Stepwise changes to a nanobody against an SCP domain-containing protein

The target was an SCP domain-containing protein from Alphaproteobacteria.

Target sequence: MSRQWARRVLGVVLLASAPAIMGASDFTGRFEQRVLAAHNRERSALGIAPLRWDPALAASARLWAAHLSASGRFEHAPERADEPQGENLWAGTRGYYGLEAMVDGWVREKRYFRPGTFPHNSTTGRVEDVGHYTQLVWRETRRVGCALASGTREDVLVCRYSEAGNYIGERPF

Starting nanobody, numbered sequentially rather than by an antibody scheme: QLQLVESGGGLVQAGGSMRLSCAASRNFSNVIAGWHRQAPGKQRELVAKISGGKTKYADSVKGRFTISRDNTKNTVYLQMNSLKVEDTAVYYCAAFRPYYLEFYWGQGTQVTVSS

Computed backbone of the complex, before any changes:
Amino acid sequence: MSRQWARRVLGVVLLASAPAIMGASDFTGRFEQRVLAAHNRERSALGIAPLRWDPALAASARLWAAHLSASGRFEHAPERADEPQGENLWAGTRGYYGLEAMVDGWVREKRYFRPGTFPHNSTTGRVEDVGHYTQLVWRETRRVGCALASGTREDVLVCRYSEAGNYIGERPF
Amino acid sequence: QLQLVESGGGLVQAGGSMRLSCAASRNFSNVIAGWHRQAPGKQRELVAKISGGKTKYADSVKGRFTISRDNTKNTVYLQMNSLKVEDTAVYYCAAFRPYYLEFYWGQGTQVTVSS
Repeated sequence: MSRQWARRVLGVVLLASAPAIMGASDFTGRFEQRVLAAHNRERSALGIAPLRWDPALAASARLWAAHLSASGRFEHAPERADEPQGENLWAGTRGYYGLEAMVDGWVREKRYFRPGTFPHNSTTGRVEDVGHYTQLVWRETRRVGCALASGTREDVLVCRYSEAGNYIGERPF
Repeated sequence: QLQLVESGGGLVQAGGSMRLSCAASRNFSNVIAGWHRQAPGKQRELVAKISGGKTKYADSVKGRFTISRDNTKNTVYLQMNSLKVEDTAVYYCAAFRPYYLEFYWGQGTQVTVSS
């Protein structure tokens, strides 16, 4: 096919720069709102107090998400020296999943969840099959902060939680 | 590998006080530390935990027990006041790494409260 079918991109860039440009705060606000709403939709359905966004948790999540996307590794961060936090990780094909779908990946673990004392909350006998869900709905957890990073082939979502959940001998809710 | 060693248990009269200590073999500031207990014929239960500067207590010990941590000594303490016969149990120190769902337990120390 000939080059005359390709439109010059320069004109499109100029048109997008004036009225439709959303600032960094607009993107941050929409990201924050969407991730928080996805968490709090499940918590509300259970009658659990909503999480509040914590910018410090989000900043720390951003550093780890950037590390994972750059290195290609998928692993939890080293524990922080100053304050224990919970951490949920998600990775998937770049551009294929929306934010709500990423969080839903954790919420869907509820199909294996049974009430009781952690770590005895999985119908599969394996706590790791419900561990993202139990953290997401952990009653005593009050704050969350998340970040999304895109690598070459994958998007990575990191969420940090305080107070950390998933403590043995306590009920998630 | 993190190791935990409890000390300070023993026999005490009802109404008395006792302090338990738990020394960690390495950096302790980045974990949730706790005390659990197991009375004869009962399941192990959470007594107190400390995460950063925040504490939580079982209802049965609230107001009588105080958990604290000295990060410079990698040690967590349980101060037990106004002890009751019902506090008789083996007390276990615990450390929890939340990211990895890793729990570490000490070997336990016996606390016996006599009437």

All structures were predicted, and every binding outcome was computed from them rather than measured.

Step 1 made F96Y and Y99R in the binder's CDR3 loop, and with these changes the predicted interaction was essentially undisturbed. Tyr96 added a hydrogen bond to the backbone of target Asn166. Arg99 reached the backbone of target Pro78 but lost the tyrosine's hydrogen bonds to Gln85 and Arg160, whose positive charge now lay near its own. Gains and losses may have cancelled, and the starting design remained the current lead.

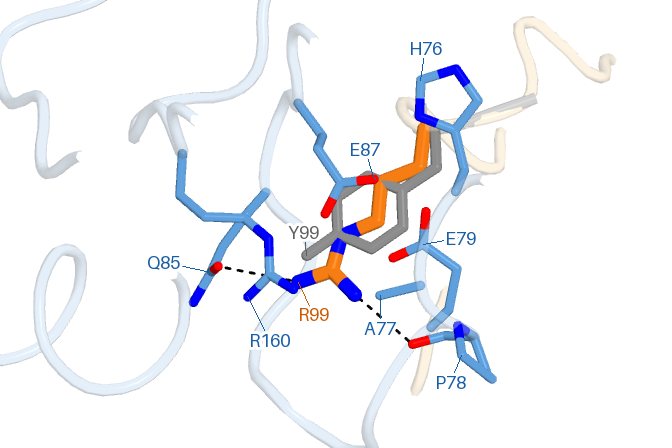
Y99R near target Glu79, Gln85 and Arg160, with the old side chain gray, the new one orange and target residues blue. Here and below, any dashes link polar atoms that lie close in one sampled model; a bond that most other predictions lack is treated as absent in the text.

In step 2, Y99R with Y100S seemed to leave predicted affinity higher. Arg99 hydrogen-bonded to target Gln85 and the Pro78 backbone. Ser100 gave up the tyrosine's bonds to the backbone of target His76 and Ala77, and bonded to Glu79 through its own backbone. A smaller neighbour may have helped the arginine settle. The pair was carried forward.

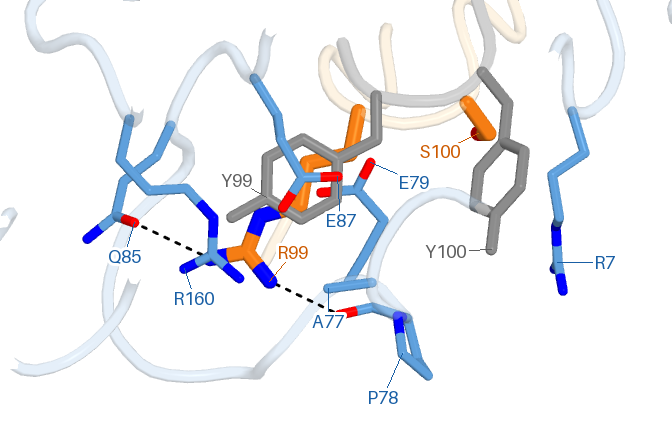
Y99R and Y100S beside target Pro78, Glu79 and Gln85.

Following P98V and R99Y in step 3, the target was predicted to be bound far worse than by the current lead. Val98 gained a backbone hydrogen bond to target Glu79 but lost the proline's packing against Pro84 and Gln85. Tyr99 fitted broadly against the target, yet binder His36 and Phe103 no longer packed against target Tyr167, suggesting a cost beyond the changed positions.

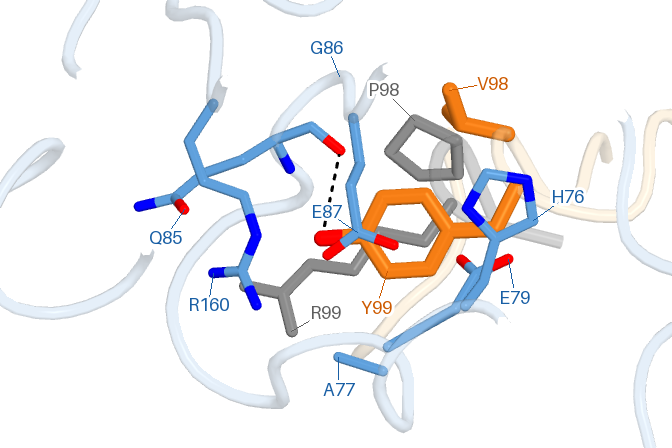
P98V and R99Y among target His76, Glu79 and Gln85.

For the K56Y and R99D variant of step 4, computed affinity declined sharply. In CDR2, Tyr56 lost the lysine's salt bridges to target Glu140 and Glu170. Asp99 made only a backbone hydrogen bond to target His76, and its charge probably suited nearby Glu79 and Glu87 poorly.

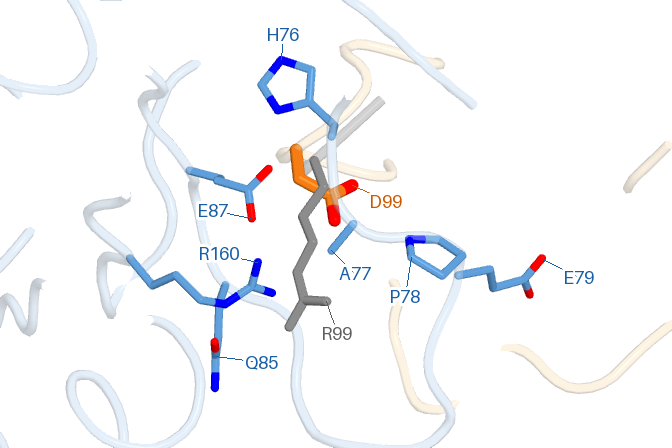
R99D near target His76, Glu79 and Glu87.

Due to P98Q and R99Y in step 5, the predicted interaction was severely undermined. The binder could not be placed reliably, so no new contacts were available to explain the loss.

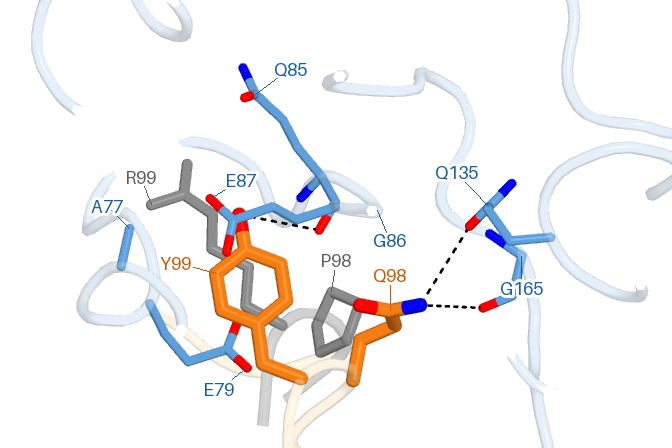
P98Q and R99Y with target Glu79, Gln85 and Glu87.

In step 6, K54S with P98V appeared to leave modelled affinity much lower. Ser54 in CDR2 lost the lysine's salt bridge to target Glu163 and found no lasting replacement. Val98 traded packing against target Pro84, Gln85 and Ala164 for a backbone bond to Glu79, while binder His36 moved from target Tyr167 to Ile168.

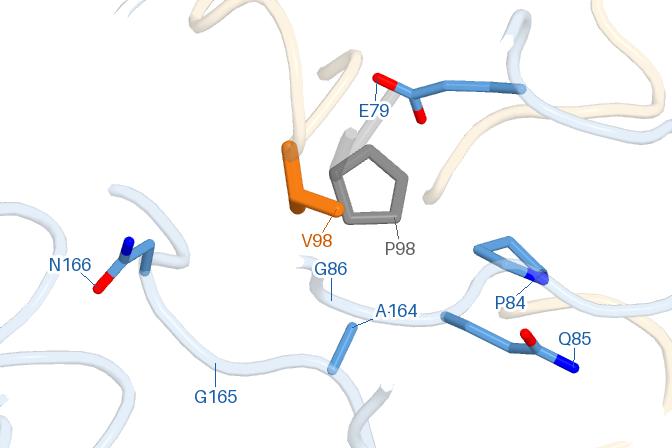
P98V near target Glu79, Pro84 and Ala164.

Following N30S and K49H in step 7, the target was expected to be bound better than by the current lead. In CDR1, Ser30 only grazed the target's Glu79 to Ala81 stretch, where asparagine had packed. In CDR2, His49 gave up salt bridges to target Glu140 and Glu170, stayed against Tyr167 and hydrogen-bonded to the Ile168 backbone. The binder shifted, and its Ser51 and Gly52 bonded to the backbone of target Ala81. This new seating may have outweighed the lost charge pairs, and both changes were kept.

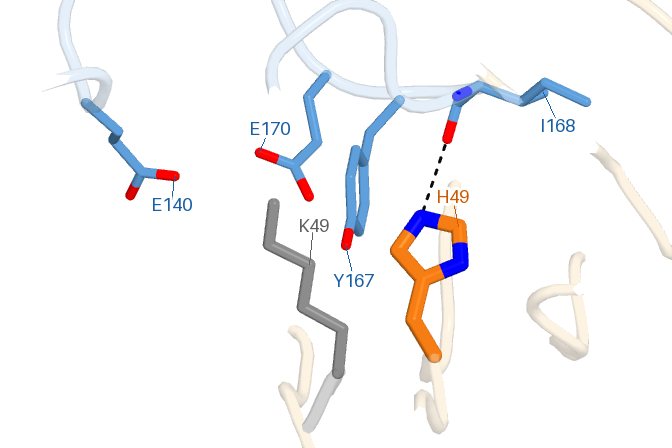
K49H among target Glu140, Tyr167, Ile168 and Glu170.

For the P98S and F103M variant of step 8, predicted affinity fell steeply. Ser98 bonded to target Glu79 instead of resting against Asn166 and Tyr167. Further along CDR3, Met103 kept target Pro119 and Ile168 but lost the aromatic ring's contacts with Phe118 and Val127. Binder Arg97 and Ser100 also let go of target Glu79.

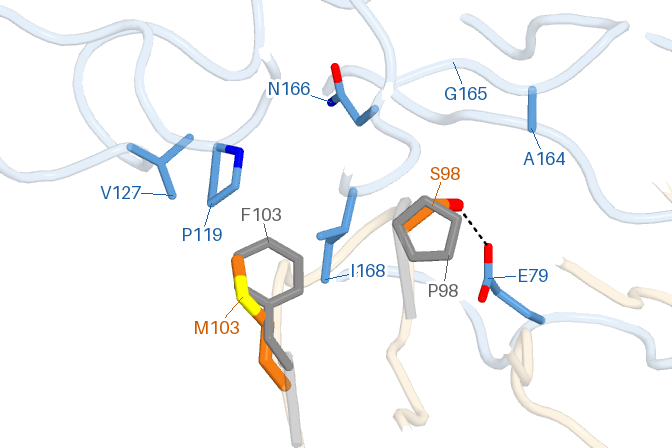
P98S and F103M with target Glu79, Pro119 and Ile168.

Owing to I32W and F103S in step 9, the modelled interaction was greatly weakened. Trp32 in CDR1 retained target Tyr167 and added Pro84, but Ser103 merely brushed target Ile168. A small polar side chain presumably could not cover the hydrophobic patch that phenylalanine had occupied.

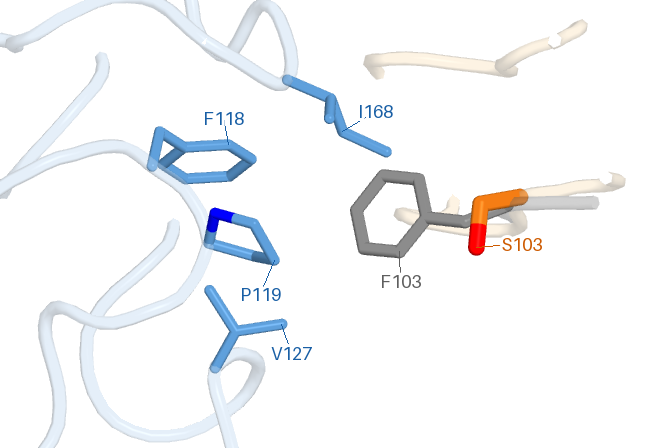
F103S facing target Phe118, Pro119, Val127 and Ile168.

In step 10, R97H with R99Y seemed to leave predicted affinity far lower. Both arginines had lain against target Glu79, and Arg99 had bonded to the backbone of target Ala77, Pro78 and Gln85. Removing positive charge there may have mattered, but the variant gave no dependable binding geometry.

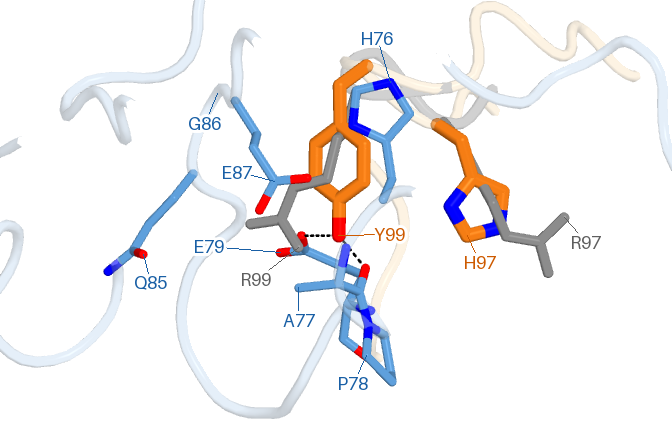
R97H and R99Y with target Ala77, Glu79 and Gln85.

After S30N and I32A in step 11, the target was predicted to be held much less well than by the current lead. The restored Asn30 remained peripheral, while Ala32 scarcely reached target Tyr167, against which isoleucine had packed. Binder Ser51 turned from target Ala81 to Tyr167, and binder His49 lost its bond to target Ile168, partly undoing the arrangement from step 7.

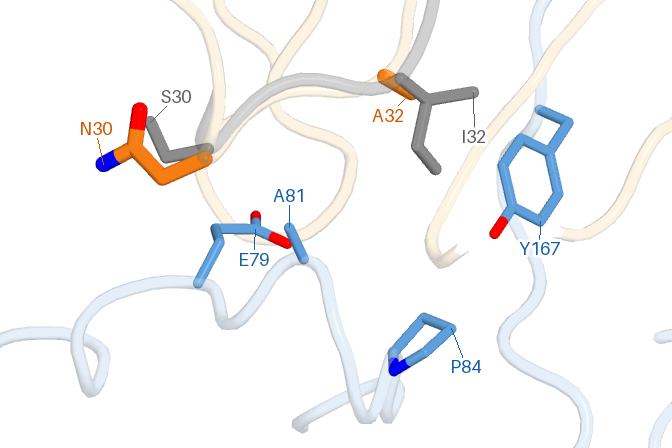
S30N and I32A near target Ala81, Pro84 and Tyr167.

For the G52E and S100V variant of step 12, computed affinity dropped substantially. Glu52 lay against target Ala81 and Asp82 without glycine's backbone-to-backbone bond. Val100 met target His76 but lost serine's hydrogen bonds to Glu79. Both sites thus exchanged polar bonds for packing, apparently a poor trade.

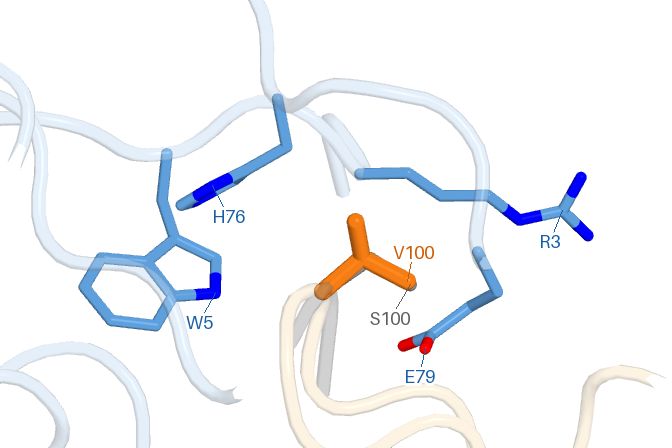
S100V beside target His76 and Glu79.

Due to G52R and R99Y in step 13, the predicted interaction was strongly undermined. Arg52 bonded to the backbone of target Asp82, but binder positions 51 and 52 lost their bonds to target Ala81. Tyr99 packed extensively and bonded to target Gln85 and Arg160, yet lacked arginine's bonds to the Ala77 and Pro78 backbone. Either change could have been responsible.

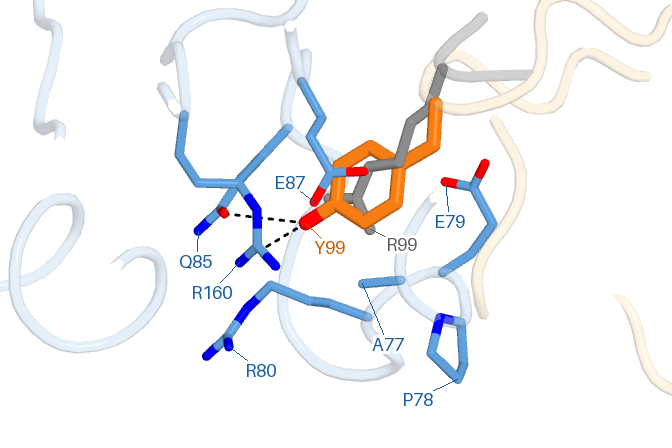
R99Y among target Ala77, Pro78, Gln85 and Arg160.

In step 14, R97K with P98K appeared to leave expected affinity much lower. Arg97 had rested against target Glu79, and Pro98 against target Asn166 and Tyr167. No trustworthy complex emerged for the lysine pair, so the cause remained unclear.

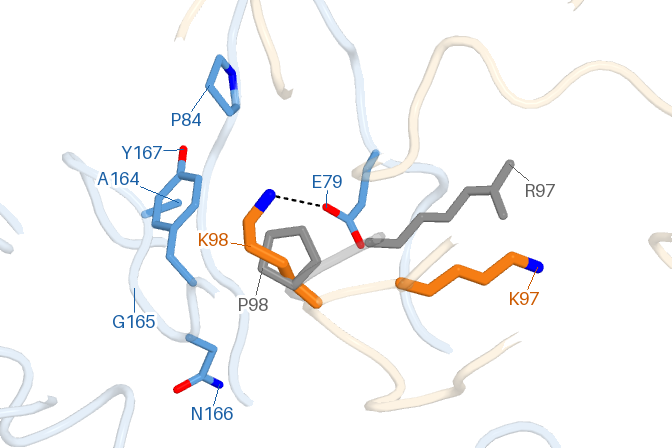
R97K and P98K with target Glu79, Asn166 and Tyr167.

Following H49V and S100N in step 15, modelled binding was far worse than for the current lead. The changes replaced side chains that had hydrogen-bonded to the target's Ile168 backbone and Glu79, respectively. The variant's placement was too uncertain to show what the new residues did.

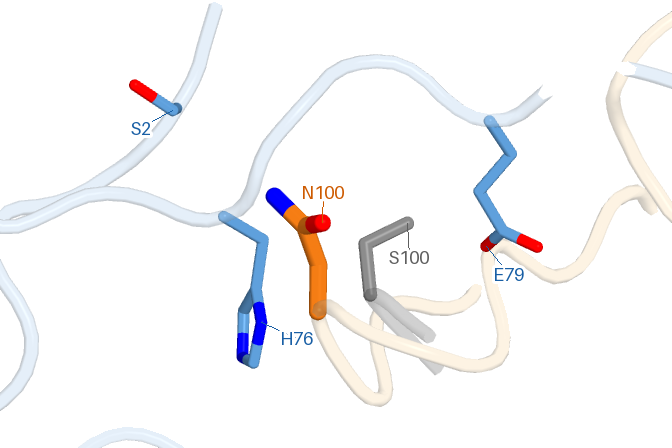
S100N with target Ser2, His76 and Glu79.

For the S29M and R99S variant of step 16, predicted affinity declined heavily. Met29 in CDR1 reached target Asp82. Ser99 still hydrogen-bonded to the target but lost arginine's packing against His76 and Glu79. The binder shifted, and its His49, Ser51 and Gly52 all lost their bonds to the target backbone, which probably contributed.

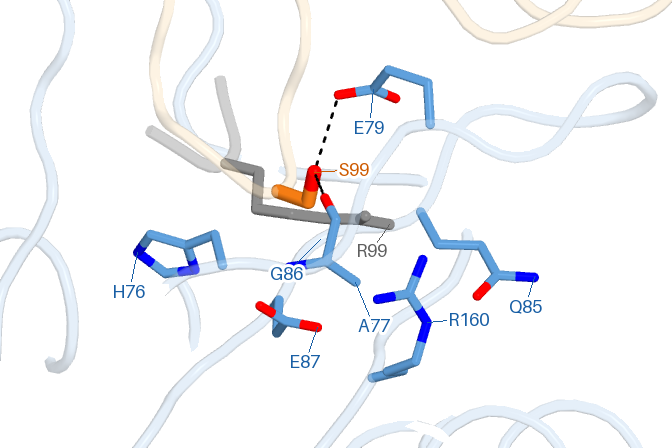
R99S near target His76, Glu79, Gln85 and Glu87.

Due to V31L and P98V in step 17, the predicted interaction was reinforced. Leu31 in CDR1, like valine before it, only skimmed target Ala81. Val98 kept the packing against target Asn166 and Tyr167 and bonded to Glu79 through its backbone, which has the amide hydrogen that proline lacks. Binder Ile32 also regained target Pro84. In steps 3 and 6 valine had made this bond at the expense of packing, so its value probably depended on context, although Leu31 may also have helped. Both changes entered the current lead.

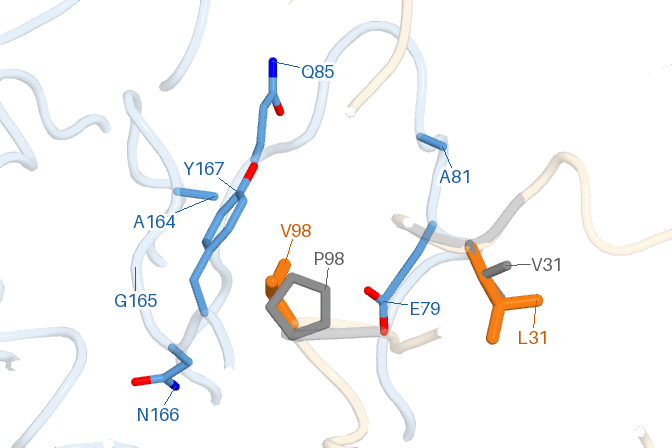
V31L and P98V with target Glu79, Ala81, Asn166 and Tyr167.

In step 18, L31Y with S100T seemed to leave predicted affinity about where it was. Tyr31 remained at the margin by target Ala81. Thr100 preserved serine's hydroxyl and backbone bonds to target Glu79, while its packing moved from Arg3 to His76. Neither change was adopted.

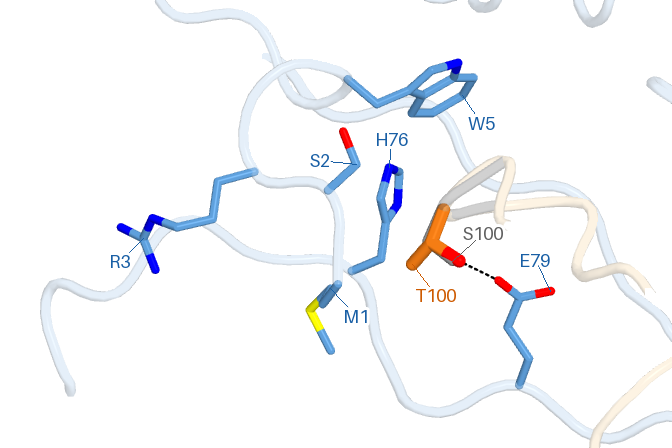
S100T beside target Arg3, His76 and Glu79.

The best design came from step 17. It carried N30S, V31L, K49H, P98V, Y99R and Y100S, and was predicted to bind far better than the starting nanobody, with a confidently modelled interface.

Final sequence: QLQLVESGGGLVQAGGSMRLSCAASRNFSSLIAGWHRQAPGKQRELVAHISGGKTKYADSVKGRFTISRDNTKNTVYLQMNSLKVEDTAVYYCAAFRVRSLEFYWGQGTQVTVSS

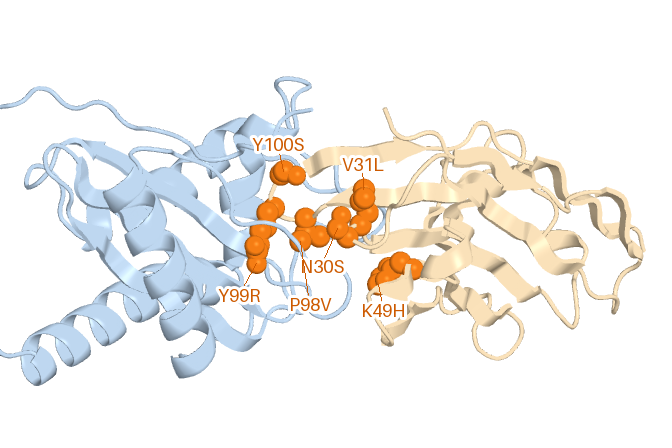
The final complex, with the target pale blue, the binder pale orange and side chains that differ from the start as orange spheres.

Because changes came in pairs, preferences at single positions remained inferences. The predictions favored a CDR3 that gripped target Glu79 and the surrounding backbone: Arg97 alongside it, Val98 offering a backbone bond while still packing, Arg99 reaching the target backbone despite nearby target Arg160, and a small hydroxyl residue, serine or threonine, at 100. They also favored hydrophobic cover, with binder Ile32 and Phe96 on target Tyr167, and binder Phe103 on target Phe118, Pro119, Val127 and Ile168. In CDR2, the preferred arrangement placed His49 against target Tyr167, Gly52 against the target Ala81 backbone, and Lys56 between target Glu140 and Glu170. Binder position 31 tolerated extra bulk.

The predictions disfavored variants that replaced binder Arg99 once Ser100 was present, shrank Ile32, removed the ring at 103, enlarged Gly52, put polar residues at 98, or removed Lys54 or Lys56. New local contacts generally did not compensate when established hydrogen bonds or hydrophobic packing were lost elsewhere.